The target is a methyl-accepting chemotaxis protein from Pseudovibrio.

Target sequence: MTDTGKEKCAHTSLRNEVDQLRLSSNHLKNLMYSMSVVMSERMEHTQEYEALLTLFDTVRNQVENVETSANAISEFVEICAPEAPASK

Starting minibinder sequence: MSISGLSLKELEKALEEVFKILKKRLKNLTPKEAKALKKHISDYLGEDIDDDIDDEELFEIFFKITMKLFRRVLQ

Backbone model:
Amino acid sequence: MTDTGKEKCAHTSLRNEVDQLRLSSNHLKNLMYSMSVVMSERMEHTQEYEALLTLFDTVRNQVENVETSANAISEFVEICAPEAPASK
Amino acid sequence: MSISGLSLKELEKALEEVFKILKKRLKNLTPKEAKALKKHISDYLGEDIDDDIDDEELFEIFFKITMKLFRRVLQ
């Protein structure tokens, strides 16, 4: 008996998790961007503001690192999709 | 000693402190600012935000969702 059903179910679950991660990452970046715009309008020209922007940039960079990893996993999952028992 | 050198746990705590500061400084959101925040909250929830929500409550919802997403994405 083959595990094709289990393999296909695991592939779909991984793809769904990657899609959820991408969506959550996009929401997080959008929310933080909206707040950074409000901050720039209200808190401009203070050293406190510059520190807050650096914090937001640091978080955005970490989110983008996660997105890069998620995209690599998604690409790997698509390449390894079970259509044939062997690849080269 | 830069902010960019922080662990994810330290970033979470710093972000929480930033939101406390912002809540105090941003009490009177303009309609444009409130609309922008509501748009992204609504996009996340899949539902419209109550038009008569006050600014402090809106900011609290914004903060809670942002921290939930931070933990989901980065932790």

All structures and outcomes here are computed predictions, untested by experiment.

Q: Is any binding penalty predicted from p.Leu11Gly in the binder?

A: Yes, a large one. Leu11, in the binder's first helix, rests against target Thr58, and with glycine there the complex cannot be modelled reliably. Glycine probably both removes a nonpolar contact and loosens the helix. The starting design remains the parent sequence.

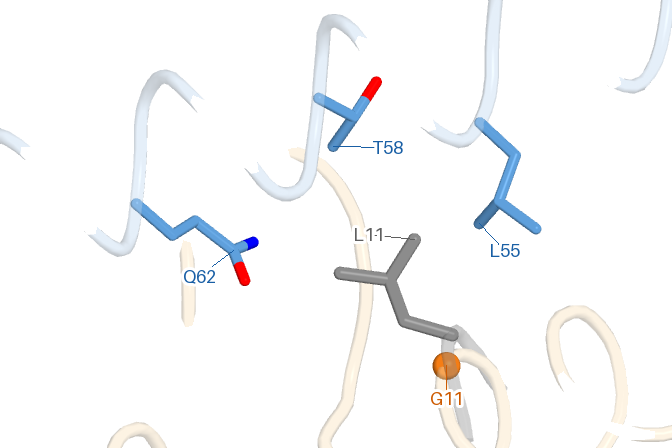
The p.Leu11Gly change near target Leu55, Thr58 and Gln62, with the old side chain gray, the new one orange and target residues blue. The close-ups each come from a single predicted structure, whose polar contacts are dashed; the text counts only contacts that most of the models share.

Q: Does p.Asp43Ala push the predicted affinity up or down?

A: Up, and this mutant becomes the parent sequence. In the binder's second helix, aspartate and alanine alike only graze target His27, while binder Val18 loses contact with target Phe56. The contacts do not explain the gain, though alanine's greater preference for helices may contribute.

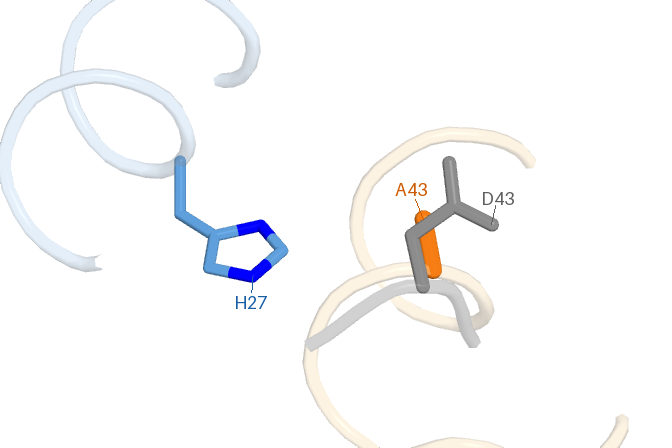
The p.Asp43Ala change beside target His27.

Q: How should p.Leu69Glu rank against the parent sequence in predicted binding?

A: Far below it. Leu69, in the binder's third helix, lies against target Ser24, His27 and Leu28. Glutamate keeps these neighbours and hydrogen-bonds to Ser24, but burying a charge beside leucine probably costs more than that bond repays. Farther off, the binder's first loop loses contacts with target Val38 and Arg42.

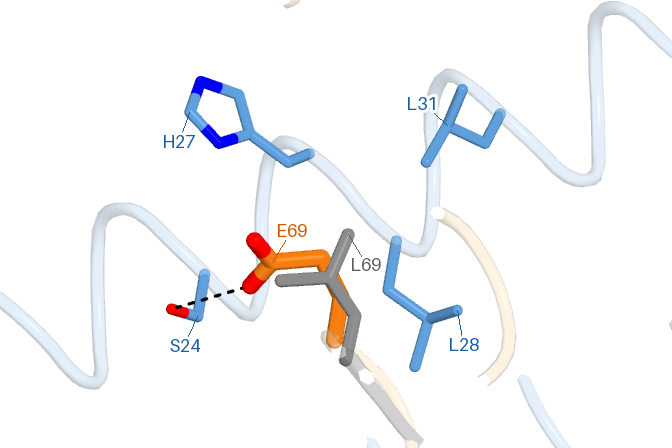
The p.Leu69Glu change among target Ser24, His27, Leu28 and Leu31.

Q: How does p.Tyr44Asn compare with the parent sequence?

A: It is predicted to underperform badly. Tyr44, in the binder's second helix, leans on target His27, and the mutant yields no dependable bound structure. A short, polar amide presumably cannot replace the broad surface of the ring.

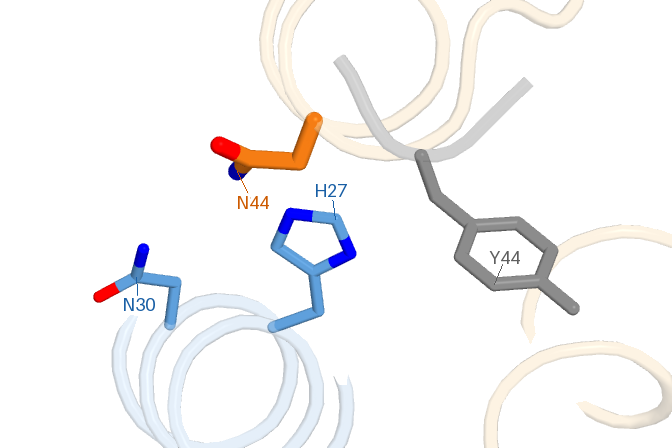
The p.Tyr44Asn change near target His27 and Asn30.

Q: What happens to binding in the p.Arg25Val mutant?

A: It is expected to fall sharply. Arg25, in the binder's first helix, forms a salt bridge with target Glu48. Valine has neither the charge nor the reach for this, which may be why the mutant's position on the target becomes uncertain.

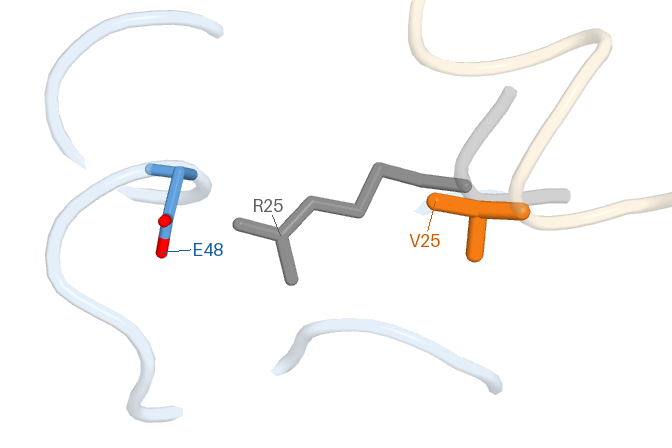
The p.Arg25Val change opposite target Glu48.

Q: Does p.Thr66Ile carry a predicted binding penalty?

A: Yes, a heavy one. Thr66, in the binder's third helix, only brushes target Leu28, Leu31 and Met32. Isoleucine would seem to suit these nonpolar neighbours, yet no trustworthy complex emerges. The cause is unclear; the extra bulk or the lost hydroxyl could be responsible.

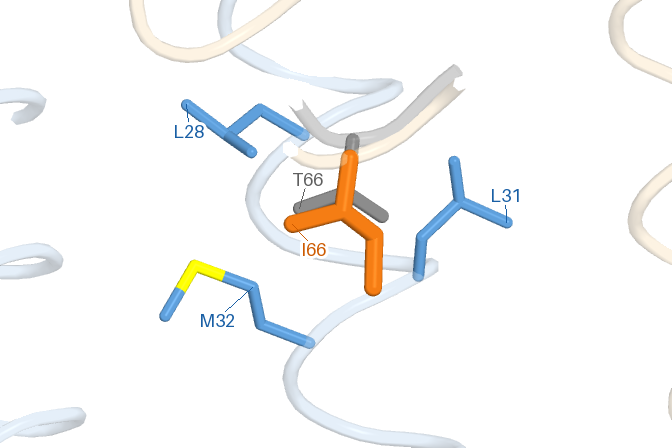
The p.Thr66Ile change facing target Leu28, Leu31 and Met32.

Q: Which way does p.His40Pro move the modelled affinity?

A: Up, making this mutant the parent sequence. His40, in the binder's second helix, meets target Asn30 and Leu31. Proline keeps both and adds Ser34, which also gains a hydrogen bond to the backbone of binder Ala36. Proline lacks a backbone NH, so it may free the carbonyl one turn earlier to accept that bond.

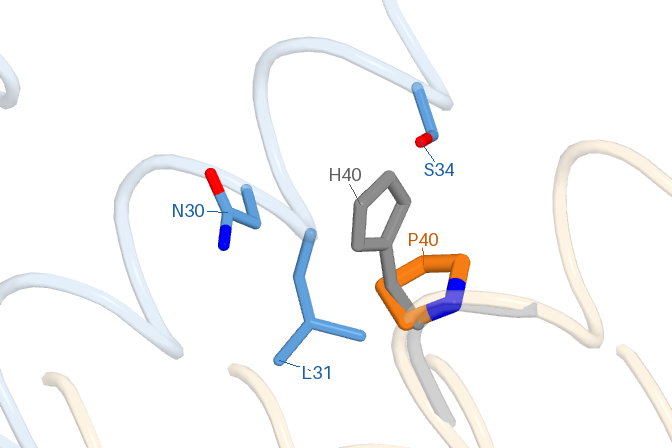
The p.His40Pro change beside target Asn30, Leu31 and Ser34.

Q: Where does p.Leu69Asp rank against the parent sequence?

A: Below it in predicted binding. Aspartate still meets target Ser24 and Leu28 but loses leucine's contact with His27. As with glutamate, a carboxylate seems a poor substitute for nonpolar bulk at this third-helix position.

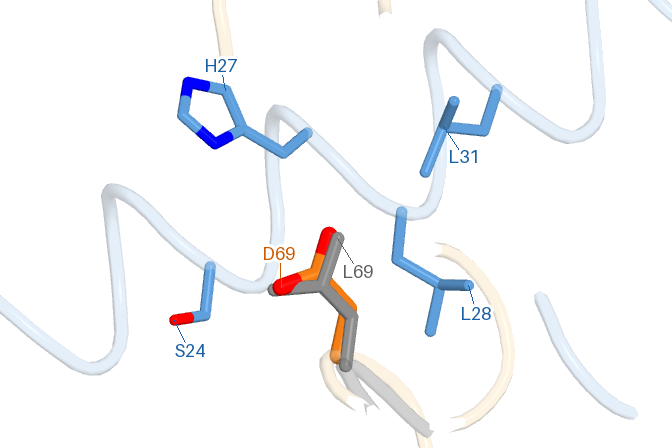
The p.Leu69Asp change among target Ser24, His27, Leu28 and Leu31.

Q: Evaluate p.Glu33Gln against the parent sequence.

A: Their predicted binding is about equal, so the change is not kept. Glu33, in the binder's second helix, touches target Val38 and forms a salt bridge with Arg42, but sits near the like charge of Glu41. Glutamine retains Val38 and hydrogen-bonds to both charged residues, while binder Asn28 loses its backbone bond to Arg42. Relieved repulsion may roughly balance the lost attractions.

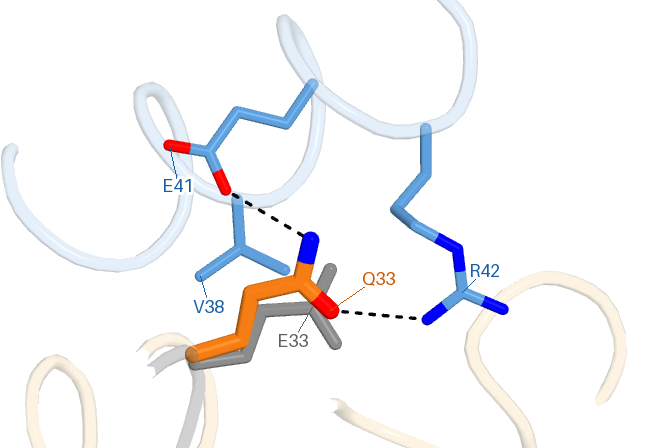
The p.Glu33Gln change near target Val38, Glu41 and Arg42.

Q: What happens to binding when p.Ile3Leu, p.Val18Ala and p.Glu33Asn are combined?

A: It is predicted to rise, and all these changes enter the parent sequence. Near the binder's N terminus, Leu3 keeps target Thr54 and Leu55 but drops Thr58. In the first helix, Ala18 barely reaches target Leu52 and Leu55, which valine contacted along with Phe56, while binder Ile21 gains target Glu48. Asn33 gives up the salt bridge but still meets target Val38 and Arg42, and it hydrogen-bonds to Glu41 where glutamate faced repulsion. No single change can be credited.

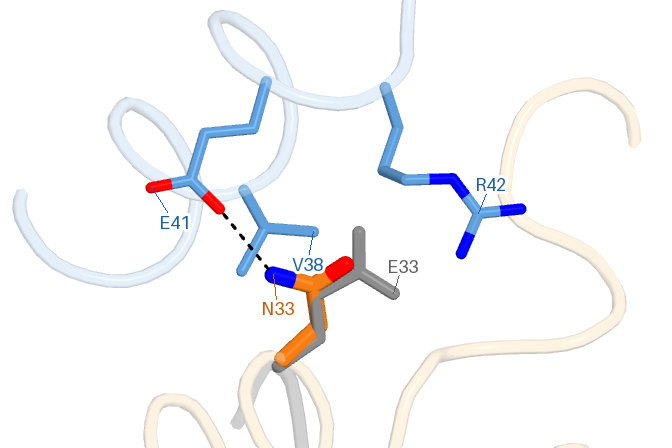
The p.Glu33Asn change near target Val38, Glu41 and Arg42.

Q: Is a binding penalty expected from p.Thr30Glu, p.Leu37Met and p.Pro40Phe together?

A: Yes, a severe one. Glu30, in the binder's first loop, forms a salt bridge with target Arg42, which threonine only skimmed, but binder Lys27 and Asn33 lose their contacts with that arginine. In the second helix, Met37 gives up leucine's hold on target Val38 and hardly meets Met35, while Phe40 keeps Leu31 but loses Asn30 and Ser34. A poorer helix fit may outweigh the new charge pair, though the blame cannot be divided.

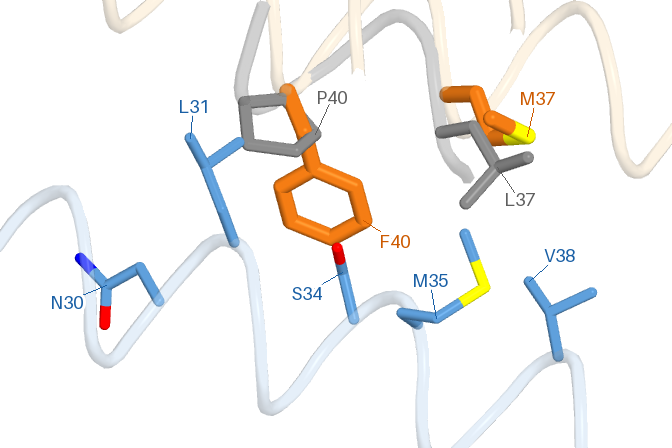
The p.Leu37Met and p.Pro40Phe changes along target Asn30, Leu31, Ser34, Met35 and Val38.

Q: Does p.Ala14Trp raise or lower the predicted affinity?

A: Neither, it seems, and alanine stays. Both side chains reach target Leu55 from the binder's first helix, and the large ring finds no new partner. Elsewhere, contacts with target Arg42 rearrange and binder Ile21 leaves target Glu48. There appears to be room here, but little reward for filling it.

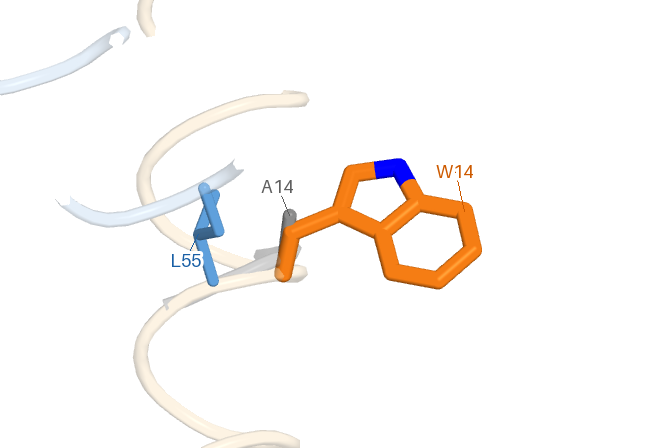
The p.Ala14Trp change beside target Leu55.

Q: How does the mutant with p.Asn33Val, p.Phe62Asn and p.Val73Ala rank in predicted binding?

A: Far below the parent sequence. Val33 still meets target Val38 and Glu41 but loses the hydrogen bond and the Arg42 contact. In the binder's third helix, Asn62 retains target Met35 but not Leu31. Valine at 73 nestled against target Leu21, Ser24 and Val63, whereas alanine only skims Leu21, Ser25 and Val66. Lost nonpolar surface is a plausible cause, but no change is isolated.

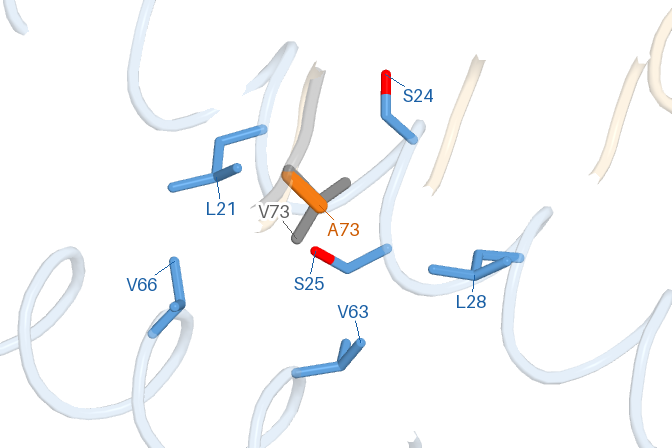
The p.Val73Ala change near target Leu21, Ser24, Ser25, Leu28, Val63 and Val66.

Q: How does p.Tyr44Phe measure up to the parent sequence?

A: It probably matches it in modelled binding, and tyrosine is retained. Phenylalanine lies against target His27 just as tyrosine does. Together with the asparagine result, this suggests that the ring matters and its hydroxyl is dispensable.

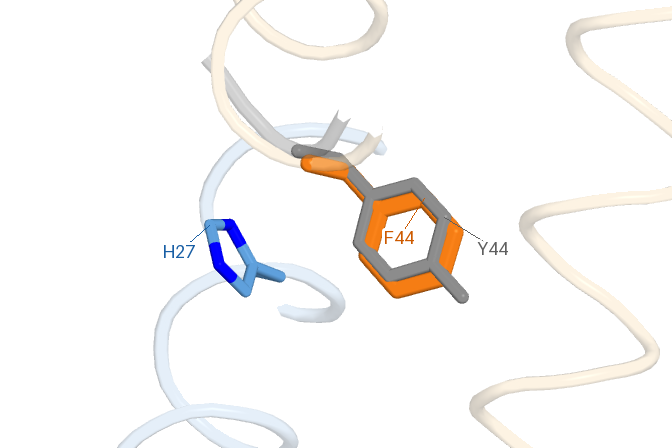
The p.Tyr44Phe change beside target His27.

Q: What becomes of binding with p.Lys27Leu, p.Ile41Leu and p.Phe70Leu?

A: It is expected to stay put, so none is adopted. Loop residue 27 still bonds to target Arg42 through its backbone, which either side chain allows. Leu41, in the second helix, meets target Leu31 more fully than isoleucine did. In the third helix, Leu70 contacts target Leu28 where phenylalanine contacted Val59. Binder Leu11 loses target Thr58 and Val59 as binder Leu15 gains Leu55, so gains and losses may cancel.

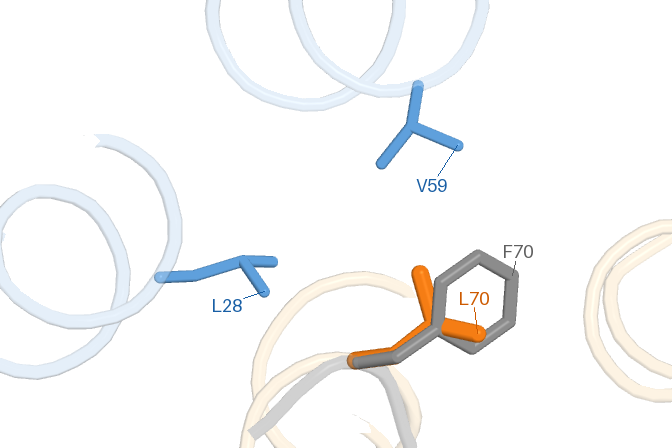
The p.Phe70Leu change with target Leu28 and Val59.

Q: Do p.Asn33Tyr, p.Ala36Ile and p.Phe62Tyr together bring a predicted binding penalty?

A: None, and no bonus either; the parent sequence stands. Tyr33 preserves asparagine's target partners and the hydrogen bond to Glu41. Ile36, in the second helix, presses against target Ser34 and Val38, which alanine scarcely reached. Tyr62 keeps target Leu31 and Met35 and bonds to the Leu31 backbone. However, binder Leu26 and Lys27 let go of target Arg42, and binder Leu3 leaves target Thr54, perhaps offsetting the gains.

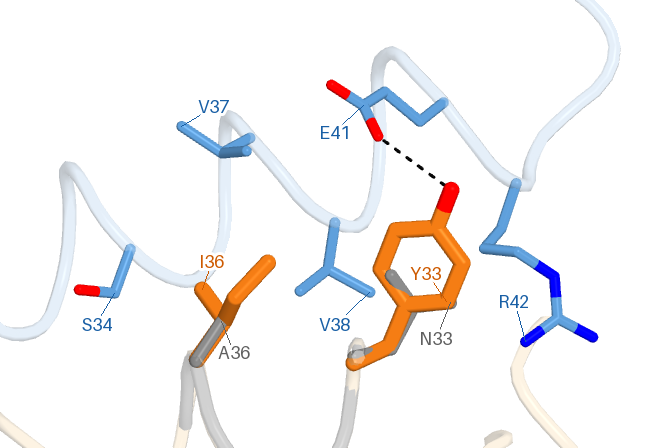
The p.Asn33Tyr and p.Ala36Ile changes near target Ser34, Val37, Val38, Glu41 and Arg42.

Q: Does p.Phe70Leu alone shift the predicted affinity up or down?

A: In neither direction, apparently, and phenylalanine stays. Leucine again trades target Val59 for Leu28, and the same shifts recur at binder Leu11 and Leu15, so this change is enough to produce them. Either nonpolar side chain seems acceptable.

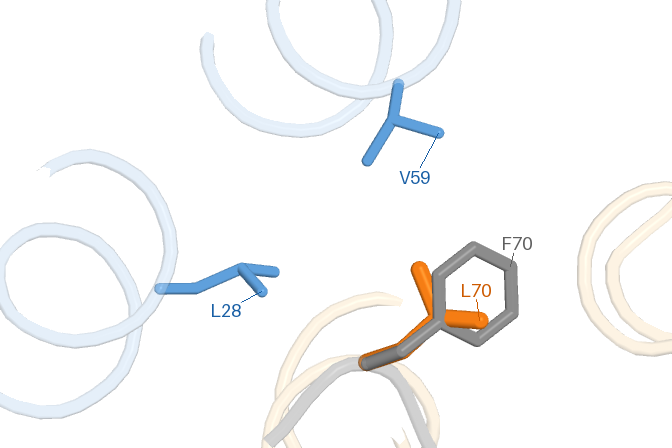
The p.Phe70Leu change with target Leu28 and Val59.

The best design carries p.Ile3Leu, p.Val18Ala, p.Glu33Asn, p.His40Pro and p.Asp43Ala. It has a confidently modelled interface and is predicted to bind far better than the starting design.

Final sequence: MSLSGLSLKELEKALEEAFKILKKRLKNLTPKNAKALKKPISAYLGEDIDDDIDDEELFEIFFKITMKLFRRVLQ

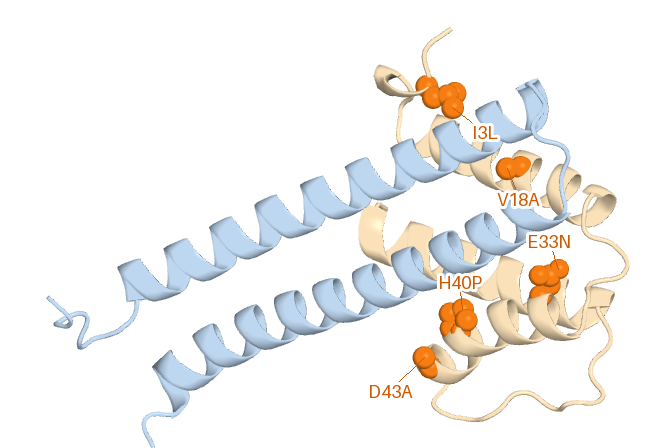
The final complex, with the target pale blue, the binder pale orange and side chains that differ from the start as orange spheres.

Against this largely nonpolar, helical surface, the predictions favor leucine at binder position 11 against target Thr58 and Val59, leucine at 69 against target Ser24, His27 and Leu28, and an aromatic ring at 44 against target His27. Arginine at 25 supplies the charge opposite target Glu48. Proline at 40, beside target Ser34, and alanine at 43 each improve predicted binding. Combined changes, less conclusively, support keeping Leu37, Phe62 and Val73, and placing a neutral hydrogen-bonding side chain at 33, between target Glu41 and Arg42. Positions 14 and 70 tolerate the nonpolar replacements tried.

The predictions disfavor glycine at 11, valine at 25, asparagine at 44, isoleucine at 66 and acidic residues at 69. An added hydrogen bond or salt bridge is not expected to guarantee a gain, especially when it comes at the expense of nonpolar fit.